The target is acylphosphatase from Bifidobacterium.

Target sequence: MMSDEIIRVHAVVTGMVQGVGFRYFVVMKTRSIGGLSGWVRNRYDGSVEVEAQGPRGSVAQLISALKVGPRWSQVEHVQVREIPTEGDDGAGMGDGAGSKRGFRAGGGSRRAAEQADSFRVYPDA

Starting antibody Fv, numbered sequentially along each chain: VH: QVQLVQSGAEVKKPGASVKVSCKAFGYNFTGHQIHWVRQAPGQGLEWVGWIYPGNVKTKYAQKFQGRVTMTRDTSISTAYMELSRLRSDDTAVYYCARLVQIGEYYALDVWGQGTMVTVSS VL: DIQMTQSPSSVSASVGDRVTIACRASQDISKYLNWYQQRPGKAPQLLIYAASTLQSGVPSRFSGSGSGTDFTLTINSLQPEDFATYYCQQSYTILFTFGGGTKLEIK

Predicted starting complex, target first:
């Protein structure tokens, strides 16, 4: 009964996962699944880090895909934890976070920062 | 602007080791695999292996397992290939090449000038 | 281990000719096939990736086709600078393999 609930997860993928097209794989997989937003990046410790938000079923499909990875990868472990959702109501982005025009009016059509299918590759960290 | 510049020619005796360098310019060195490919005189291209400079992961062709070691120094954007227990049939030009990703596709888009390694008694 | 077989091993042709070079993979590699040109005494250069996509700066007289196991490089209207050796290479696996090469010689 929880498959349609919007959740956000943080995942860390370890193994032979950098330099093998993993970030491109994540972006394409999120496009294929649909309804997902978030980001992916390489970490300096050799892992790939993903945050993903969307329907619980869609997030579960992404996590299953992360456990496999692209054909060049060898995934050893995927550590997943649930984290607070972002961007869908402006909660973490008050006037200070939005700095320019100050704020996002209530529910309206404000979904520019964290829209479905808005998955980005972030700089290495 | 993207360029790979290799170390100079080497002459070695059988049983010795050689270490060839490949210095990268004009791109993010840690973001791309570096491949090593050799070519014996008059022969075709033979893949040796790759290193990912970002995390030092390597893969080697089975033929070279146990004799080749690929390393890098990120502070000078340089990759290295060391081949040990040299034999006369290791005489070849050794190339480094950068792997580029274009969508789901991969290719060796920039090559070094090559380093001649001659192994003779 | 994916074997790449090129044919012919050499071909003689004249400037202006059309030449076709074949490459066959020992298994289905989809479109994960690249072509390289190596002029005498020079390093190889990327010509075509993804079986049919020309690398930036490659003249339109070059074309690639094929998918699966059978691939073709075609050069229309040969120019003097095209006399070189051509290699196919599979990128389907992380362990690359090259074809044996096709030497294109001036007649």
């Amino acid at each position: 009964m929880m498959s349609d609930e919007i959740i956000r997860v943080h995942a860390v993928v370890t193994g032979m996962v950098q330099g093998v097209g993993f970030r491109y794989f994540v972006v394409m997989k999120t496009r294929s699944i649909g309804g997902l937003s978030g980001w992916v990046r390489n970490r300096y410790d050799g892992s790939v880090e993903v945050e993903a938000q969307g329907p619980r079923g869609s997030v579960a499909q992404l996590i299953s895909a992360l456990k496999v990875g692209p054909r060049w990868s060898q995934v050893e472990h995927v550590q997943v934890r649930e984290i607070p959702t972002e961007g869908d109501d402006g909660a973490g982005m008050g006037d200070g976070a939005g700095s320019k025009r100050g704020f996002r009016a209530g529910g309206g059509s404000r979904r520019a920062a964290e829209q479905a299918d808005s998955f980005r590759v972030y700089p290495d960290a | 602007q993207v360029q790979l510049v290799q170390s100079g020619a080497e002459v070695k005796k059988p049983g010795a080791s050689v270490k060839v360098s490949c210095k990268a310019f004009g791109y993010n060195f840690t973001g791309h695999q570096i491949h090593w490919v050799r070519q014996a005189p008059g022969q075709g291209l033979e893949w040796v292996g790759w290193i990912y400079p970002g995390n030092v992961k390597t893969k080697y062709a089975q033929k070279f397992q146990g004799r080749v070691t690929m390393t890098r120094d990120t502070s000078i954007s340089t990759a290295y290939m060391e081949l040990s227990r040299l034999r006369s049939d290791d005489t070849a030009v050794y190339y480094c090449a950068r792997l580029v990703q274009i969508g789901e596709y991969y290719a060796l888009d920039v090559w070094g000038q090559g380093t001649m390694v001659t192994v003779s008694s | 281990d994916i074997q790449m077989t090129q044919s012919p091993s050499s071909v003689s042709a004249s400037v202006g000719d059309r030449v076709t070079i074949a490459c066959r993979a020992s298994q289905d590699i989809s479109k994960y096939l690249n072509w390289y040109q190596q002029r005498p005494g020079k390093a190889p250069q990327l010509l075509i990736y993804a079986a049919s996509t020309l690398q930036s700066g490659v003249p339109s007289r070059f074309s690639g086709s094929g998918s699966g196991t059978d691939f073709t490089l075609t050069i229309n209207s040969l120019q003097p600078e095209d006399f070189a050796t051509y290699y196919c290479q599979q990128s389907y696996t992380i362990l690359f393999t090259f074809g044996g090469g096709t030497k294109l010689e001036i007649k």

All structures and effects on binding described here are computed predictions, not measurements.

## Round 1: light S91D

Light S91D, in CDR-L3, is predicted to weaken binding relative to the starting design. The serine hydrogen-bonds through its backbone to target R71. An acidic side chain might seem a natural partner for that arginine, but the aspartate variant cannot be placed reliably on the target, so its contacts offer no explanation.

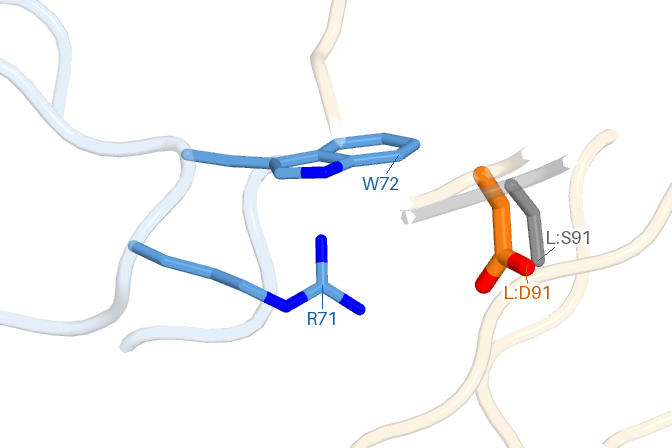
Light S91D beside target R71 and W72, with the old side chain in gray, the new one in orange and target residues in blue. These views use one predicted model apiece and draw its polar contacts as dashes; the text counts only contacts that most of the models share.

## Round 2: light Y92W

With light Y92W, predicted binding is greatly reduced. The backbone of this CDR-L3 tyrosine hydrogen-bonds to R71 and W72 in a target loop. The larger tryptophan may be hard to fit without disturbing that arrangement, although the modelled complex is too uncertain to show it. The starting design remains the current lead.

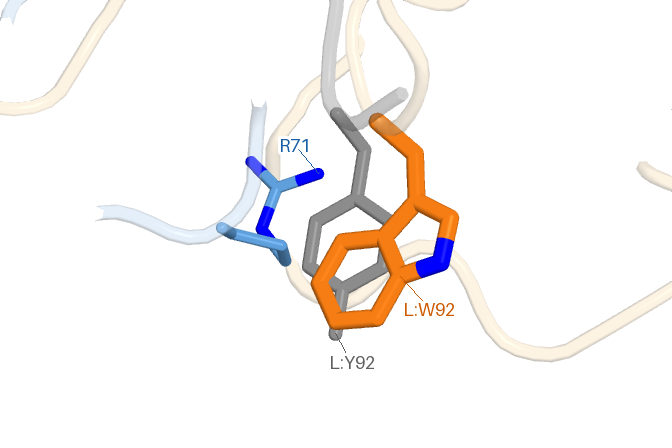
Light Y92W with target R71.

## Round 3: heavy Y106F

Heavy Y106F, in CDR-H3, makes the modelled interaction much stronger, and this variant becomes the current lead. The tyrosine hydrogen-bonds to the backbone of target V20 and G21 and rests against target W72. Phenylalanine, lacking the hydroxyl, gives up those bonds but keeps the W72 contact, while light Y92 gains packing against target R71.

A buried hydroxyl has to shed its water, and its hydrogen bonds do not always repay that cost. This may be why a plain aromatic ring suits the site better.

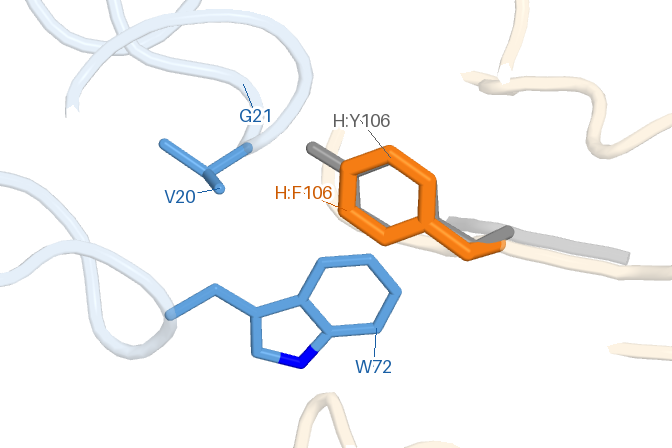
Heavy Y106F with target V20, G21 and W72.

## Round 4: light I94L

Light I94L is predicted to diminish binding sharply. In the current lead, this CDR-L3 isoleucine lies against target M16 and W72; with leucine, no dependable binding mode emerges. The two side chains are equal in size and both hydrophobic, which suggests that the trouble lies in where they branch.

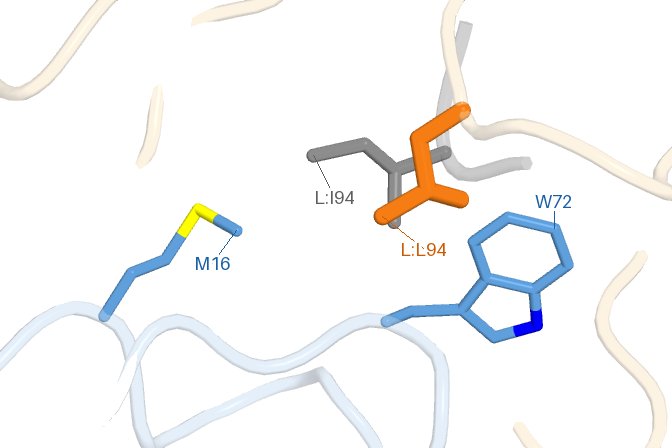
Light I94L with target M16 and W72.

## Round 5: light S91E

Predicted binding is essentially unchanged by light S91E, and the mutation is not kept. Glutamate preserves the backbone hydrogen bonds to target R71 and W72 and adds a salt bridge to R71. The backbone of heavy E104 also bonds to that arginine, while light Y92 loses its packing against it.

The gains may be offset by the lost packing and the cost of desolvating charges. Glutamate's longer reach could explain why it is tolerated where aspartate is not, though the two are tested in different backgrounds.

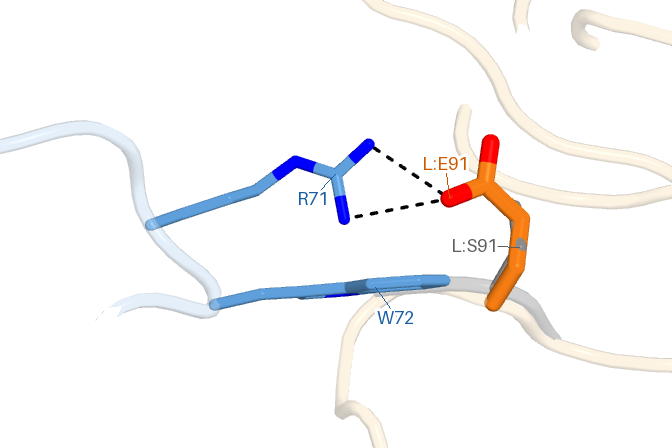
Light S91E with target R71 and W72.

## Round 6: heavy Y52D

The modelled interaction gets much weaker with heavy Y52D. This CDR-H2 tyrosine covers target Q18 and G19 and hydrogen-bonds to N42 on a target strand, whereas aspartate only grazes Q18 and G19. Light I94 also loses contact with target M16, and a new hydrogen bond from heavy K57 to the backbone of target G15 does not compensate. Glycine leaves its backbone open to a flat ring, which a short, charged side chain probably cannot replace.

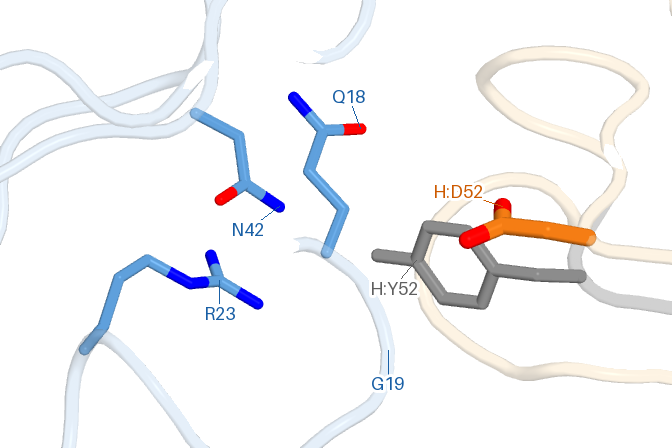
Heavy Y52D with target Q18, G19, R23 and N42.

## Round 7: heavy K59R and light Y32P/S91R/Y92N

Combining heavy K59R with light Y32P/S91R/Y92N is predicted to weaken binding severely. In the current lead, heavy K59 touches target M16, and the three light residues all engage target R71. The variant has no trustworthy placement on the target. Removing two aromatic rings near R71 and adding a like charge is a plausible cause, as is proline distorting CDR-L1, but no single mutation can be blamed.

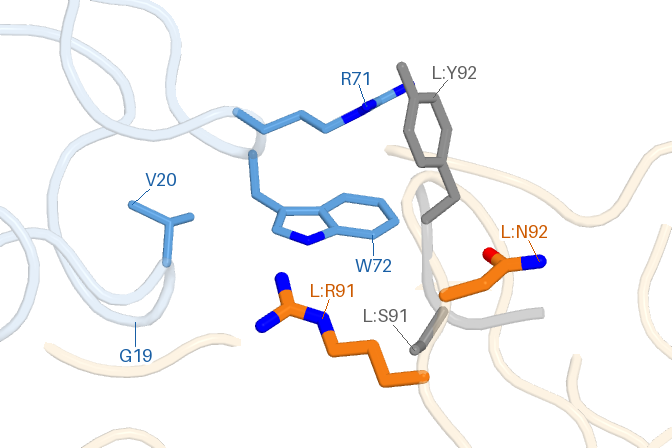
Light S91R/Y92N with target G19, V20, R71 and W72.

## Round 8: light I94P

Light I94P leaves predicted binding about the same, so the current lead stands. Proline keeps the contact with target W72 and drops the one with target M16, while heavy F106 picks up packing against target V20. Reaching M16 from light position 94 therefore appears dispensable.

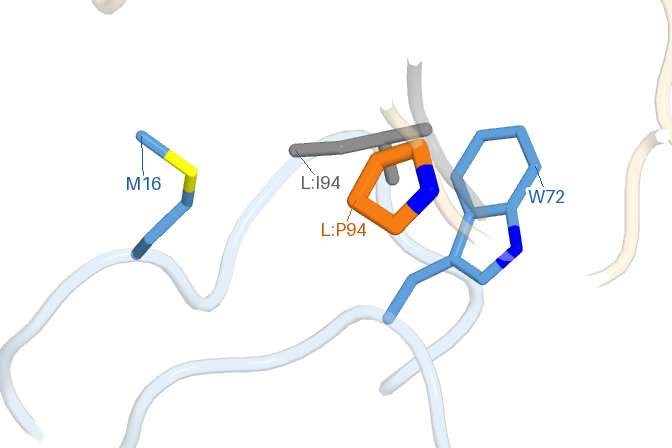
Light I94P with target M16 and W72.

## Round 9: light I94S

Light I94S is predicted to boost binding, and it joins heavy Y106F in the current lead. Like proline, serine touches target W72 but no longer reaches target M16, so the contacts alone do not explain the gain. With leucine far behind isoleucine, proline level and serine ahead, a reasonable inference is that this spot is sensitive to shape and best suits a small, polar residue.

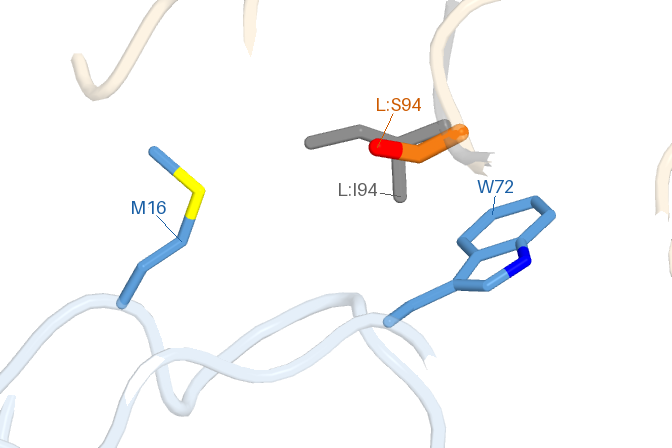
Light I94S with target M16 and W72.

## Round 10: heavy Q33N/L99G and light Y92K/S94P

Predicted binding is reduced by heavy Q33N/L99G together with light Y92K/S94P. Heavy N33, in CDR-H1, retains the hydrogen bond to the backbone of target G19. Light K92 keeps the backbone bonds to target R71 and W72, and light P94 still touches W72.

However, glycine at heavy 99 in CDR-H3 loses leucine's packing against target W72, and the lysine loses tyrosine's packing against target R71. Heavy W50 also parts from target M16, and light Y32 stops hydrogen-bonding to R71. New bonds from heavy N55 to target Q18 and from the heavy E104 backbone to R71 do not make up the difference. Thinner packing may be responsible, but the mutations are not separated.

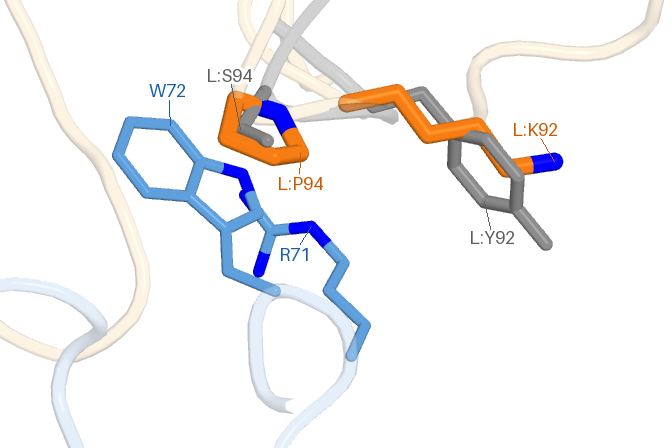
Light Y92K/S94P with target R71 and W72.

## Round 11: heavy Y52Q/K57S/L99F and light S94I

Heavy Y52Q/K57S/L99F plus light S94I makes the modelled interaction far weaker. The complex is too uncertain for new contacts to be read. The set removes the heavy Y52 ring from target Q18 and G19, shortens heavy K57, which only brushes target G15 and M16, and enlarges two residues touching target W72. Light S94I reverses a favorable mutation, and lost ring packing or crowding around W72 could add to the damage.

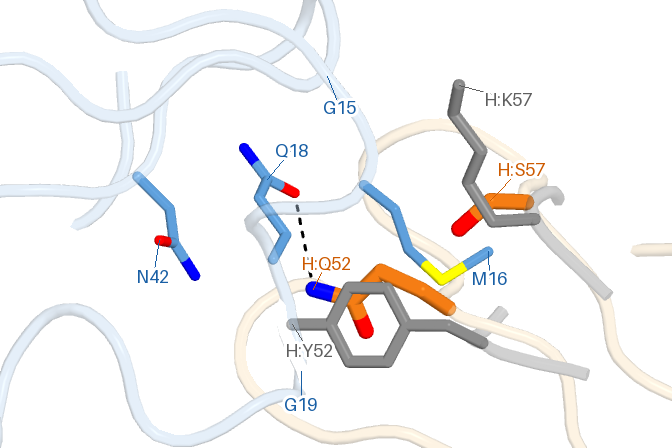
Heavy Y52Q/K57S with target G15, M16, Q18, G19 and N42.

## Round 12: heavy F106M

Heavy F106M is predicted to diminish binding greatly. In the current lead, phenylalanine sits against both target V20 and W72. Methionine holds only W72, and the hydrogen bond from heavy Y52 to target N42 disappears too. Taken with the tyrosine result, this suggests that the site favors a rigid, wholly nonpolar ring over a flexible hydrophobic chain.

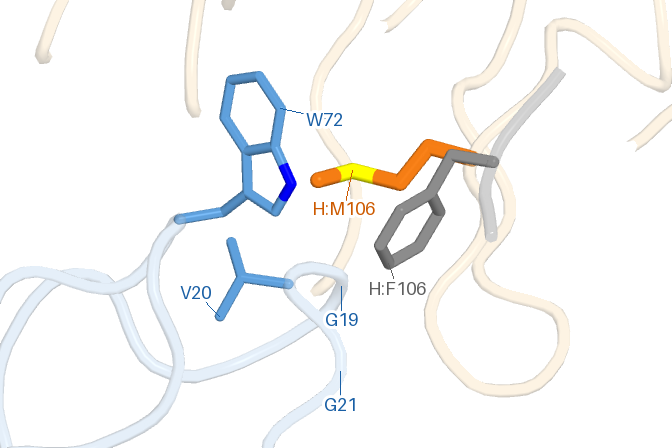
Heavy F106M with target G19, V20, G21 and W72.

## Round 13: heavy G103P

With heavy G103P in CDR-H3, predicted binding is steeply reduced. Glycine hardly reaches Y24 on a target helix, while proline packs against it, so the contacts do not account for the loss. Proline restricts the backbone and removes an amide hydrogen, and it may disfavor a loop shape that glycine allows.

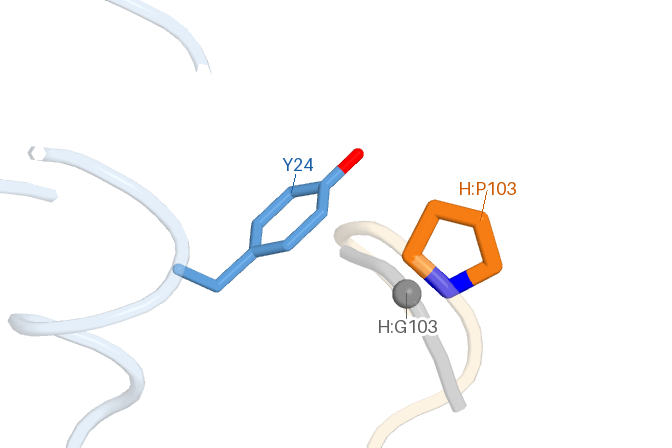
Heavy G103P with target Y24.

## Round 14: heavy K57D/L99I and light S91E/F96L

Heavy K57D/L99I with light S91E/F96L is predicted to strengthen binding, and all four mutations pass into the current lead. Heavy D57 settles against target M16, which the lysine only skims. Heavy I99 and light L96 preserve hydrophobic contact with target W72. Light E91 keeps serine's backbone bond to W72 and adds a backbone bond and a salt bridge to target R71.

Elsewhere, heavy Q33 gains packing against target W72, heavy N55 bonds to target Q18, and the heavy E104 backbone bonds to target R71. In exchange, heavy Y52 loses its bond to target N42, and R71 loses its bond with light Y32 and its packing with light Y92. Light S91E alone is neutral in round 5, so the gain cannot simply be credited to the salt bridge and belongs to the set.

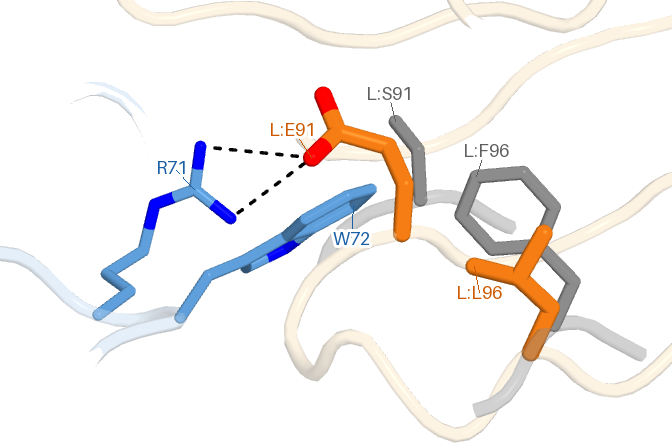
Light S91E/F96L with target R71 and W72.

## Round 15: heavy K59M

Heavy K59M makes no appreciable difference to predicted binding, and lysine stays. Either side chain at this CDR-H2 position lies against target M16, which suggests that the contact relies on lysine's hydrocarbon stretch more than its charge.

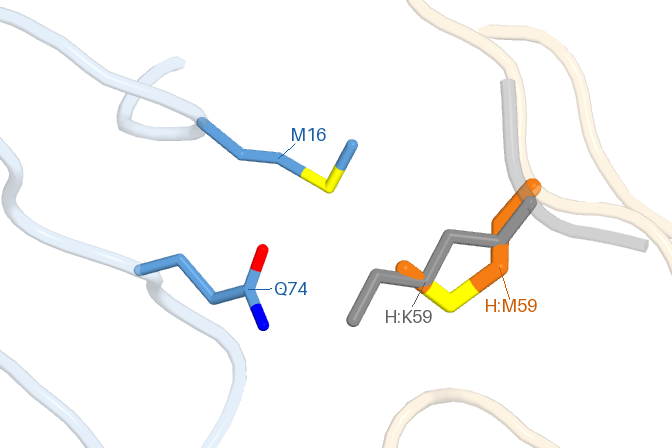
Heavy K59M with target M16 and Q74.

## The best design and what the target favors

The round 14 variant ranks highest, with predicted binding much improved over the start and a confidently modelled interface. It carries heavy K57D/L99I/Y106F and light S91E/I94S/F96L.

Final sequence: VH: QVQLVQSGAEVKKPGASVKVSCKAFGYNFTGHQIHWVRQAPGQGLEWVGWIYPGNVDTKYAQKFQGRVTMTRDTSISTAYMELSRLRSDDTAVYYCARIVQIGEYFALDVWGQGTMVTVSS VL: DIQMTQSPSSVSASVGDRVTIACRASQDISKYLNWYQQRPGKAPQLLIYAASTLQSGVPSRFSGSGSGTDFTLTINSLQPEDFATYYCQQEYTSLLTFGGGTKLEIK

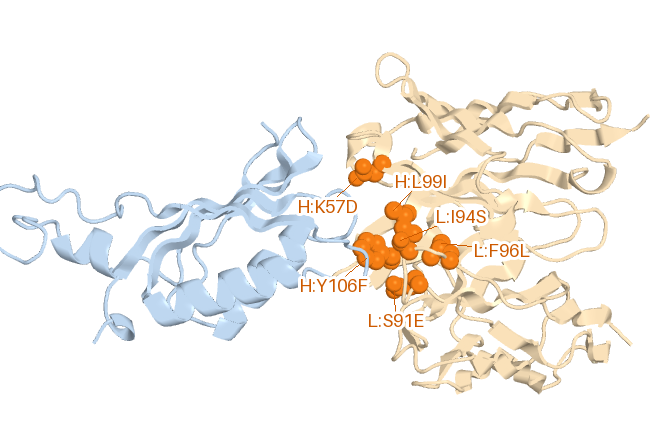
The whole final complex, with the target in pale blue, the binder in pale orange and side chains that differ from the start as orange spheres.

The predictions favor a binder that grips two target loop segments, M16 to G21 and R71 to W72. Around target W72, they prefer phenylalanine at heavy 106, which also reaches target V20, and a small serine at light 94. Both preferences rest on single mutations. Aliphatic residues at heavy 99 and light 96 complete this cluster, though their support comes only from a combination.

Target R71 is held by the backbones of light 91, light 92 and heavy 104 and by the ring of light Y32, with glutamate at light 91 a compatible charge partner. On the other segment, the predictions favor the ring of heavy Y52 over target Q18 and G19, accompanied by hydrogen bonds from heavy Q33 and N55. Heavy W50, D57 and K59 surround target M16, and methionine serves about as well at heavy 59.

The predictions argue against aspartate at heavy 52 or light 91, tryptophan at light 92, leucine at light 94, proline at heavy 103, and tyrosine or methionine at heavy 106. An extra contact does not by itself improve predicted binding, and side-chain fit appears to matter more.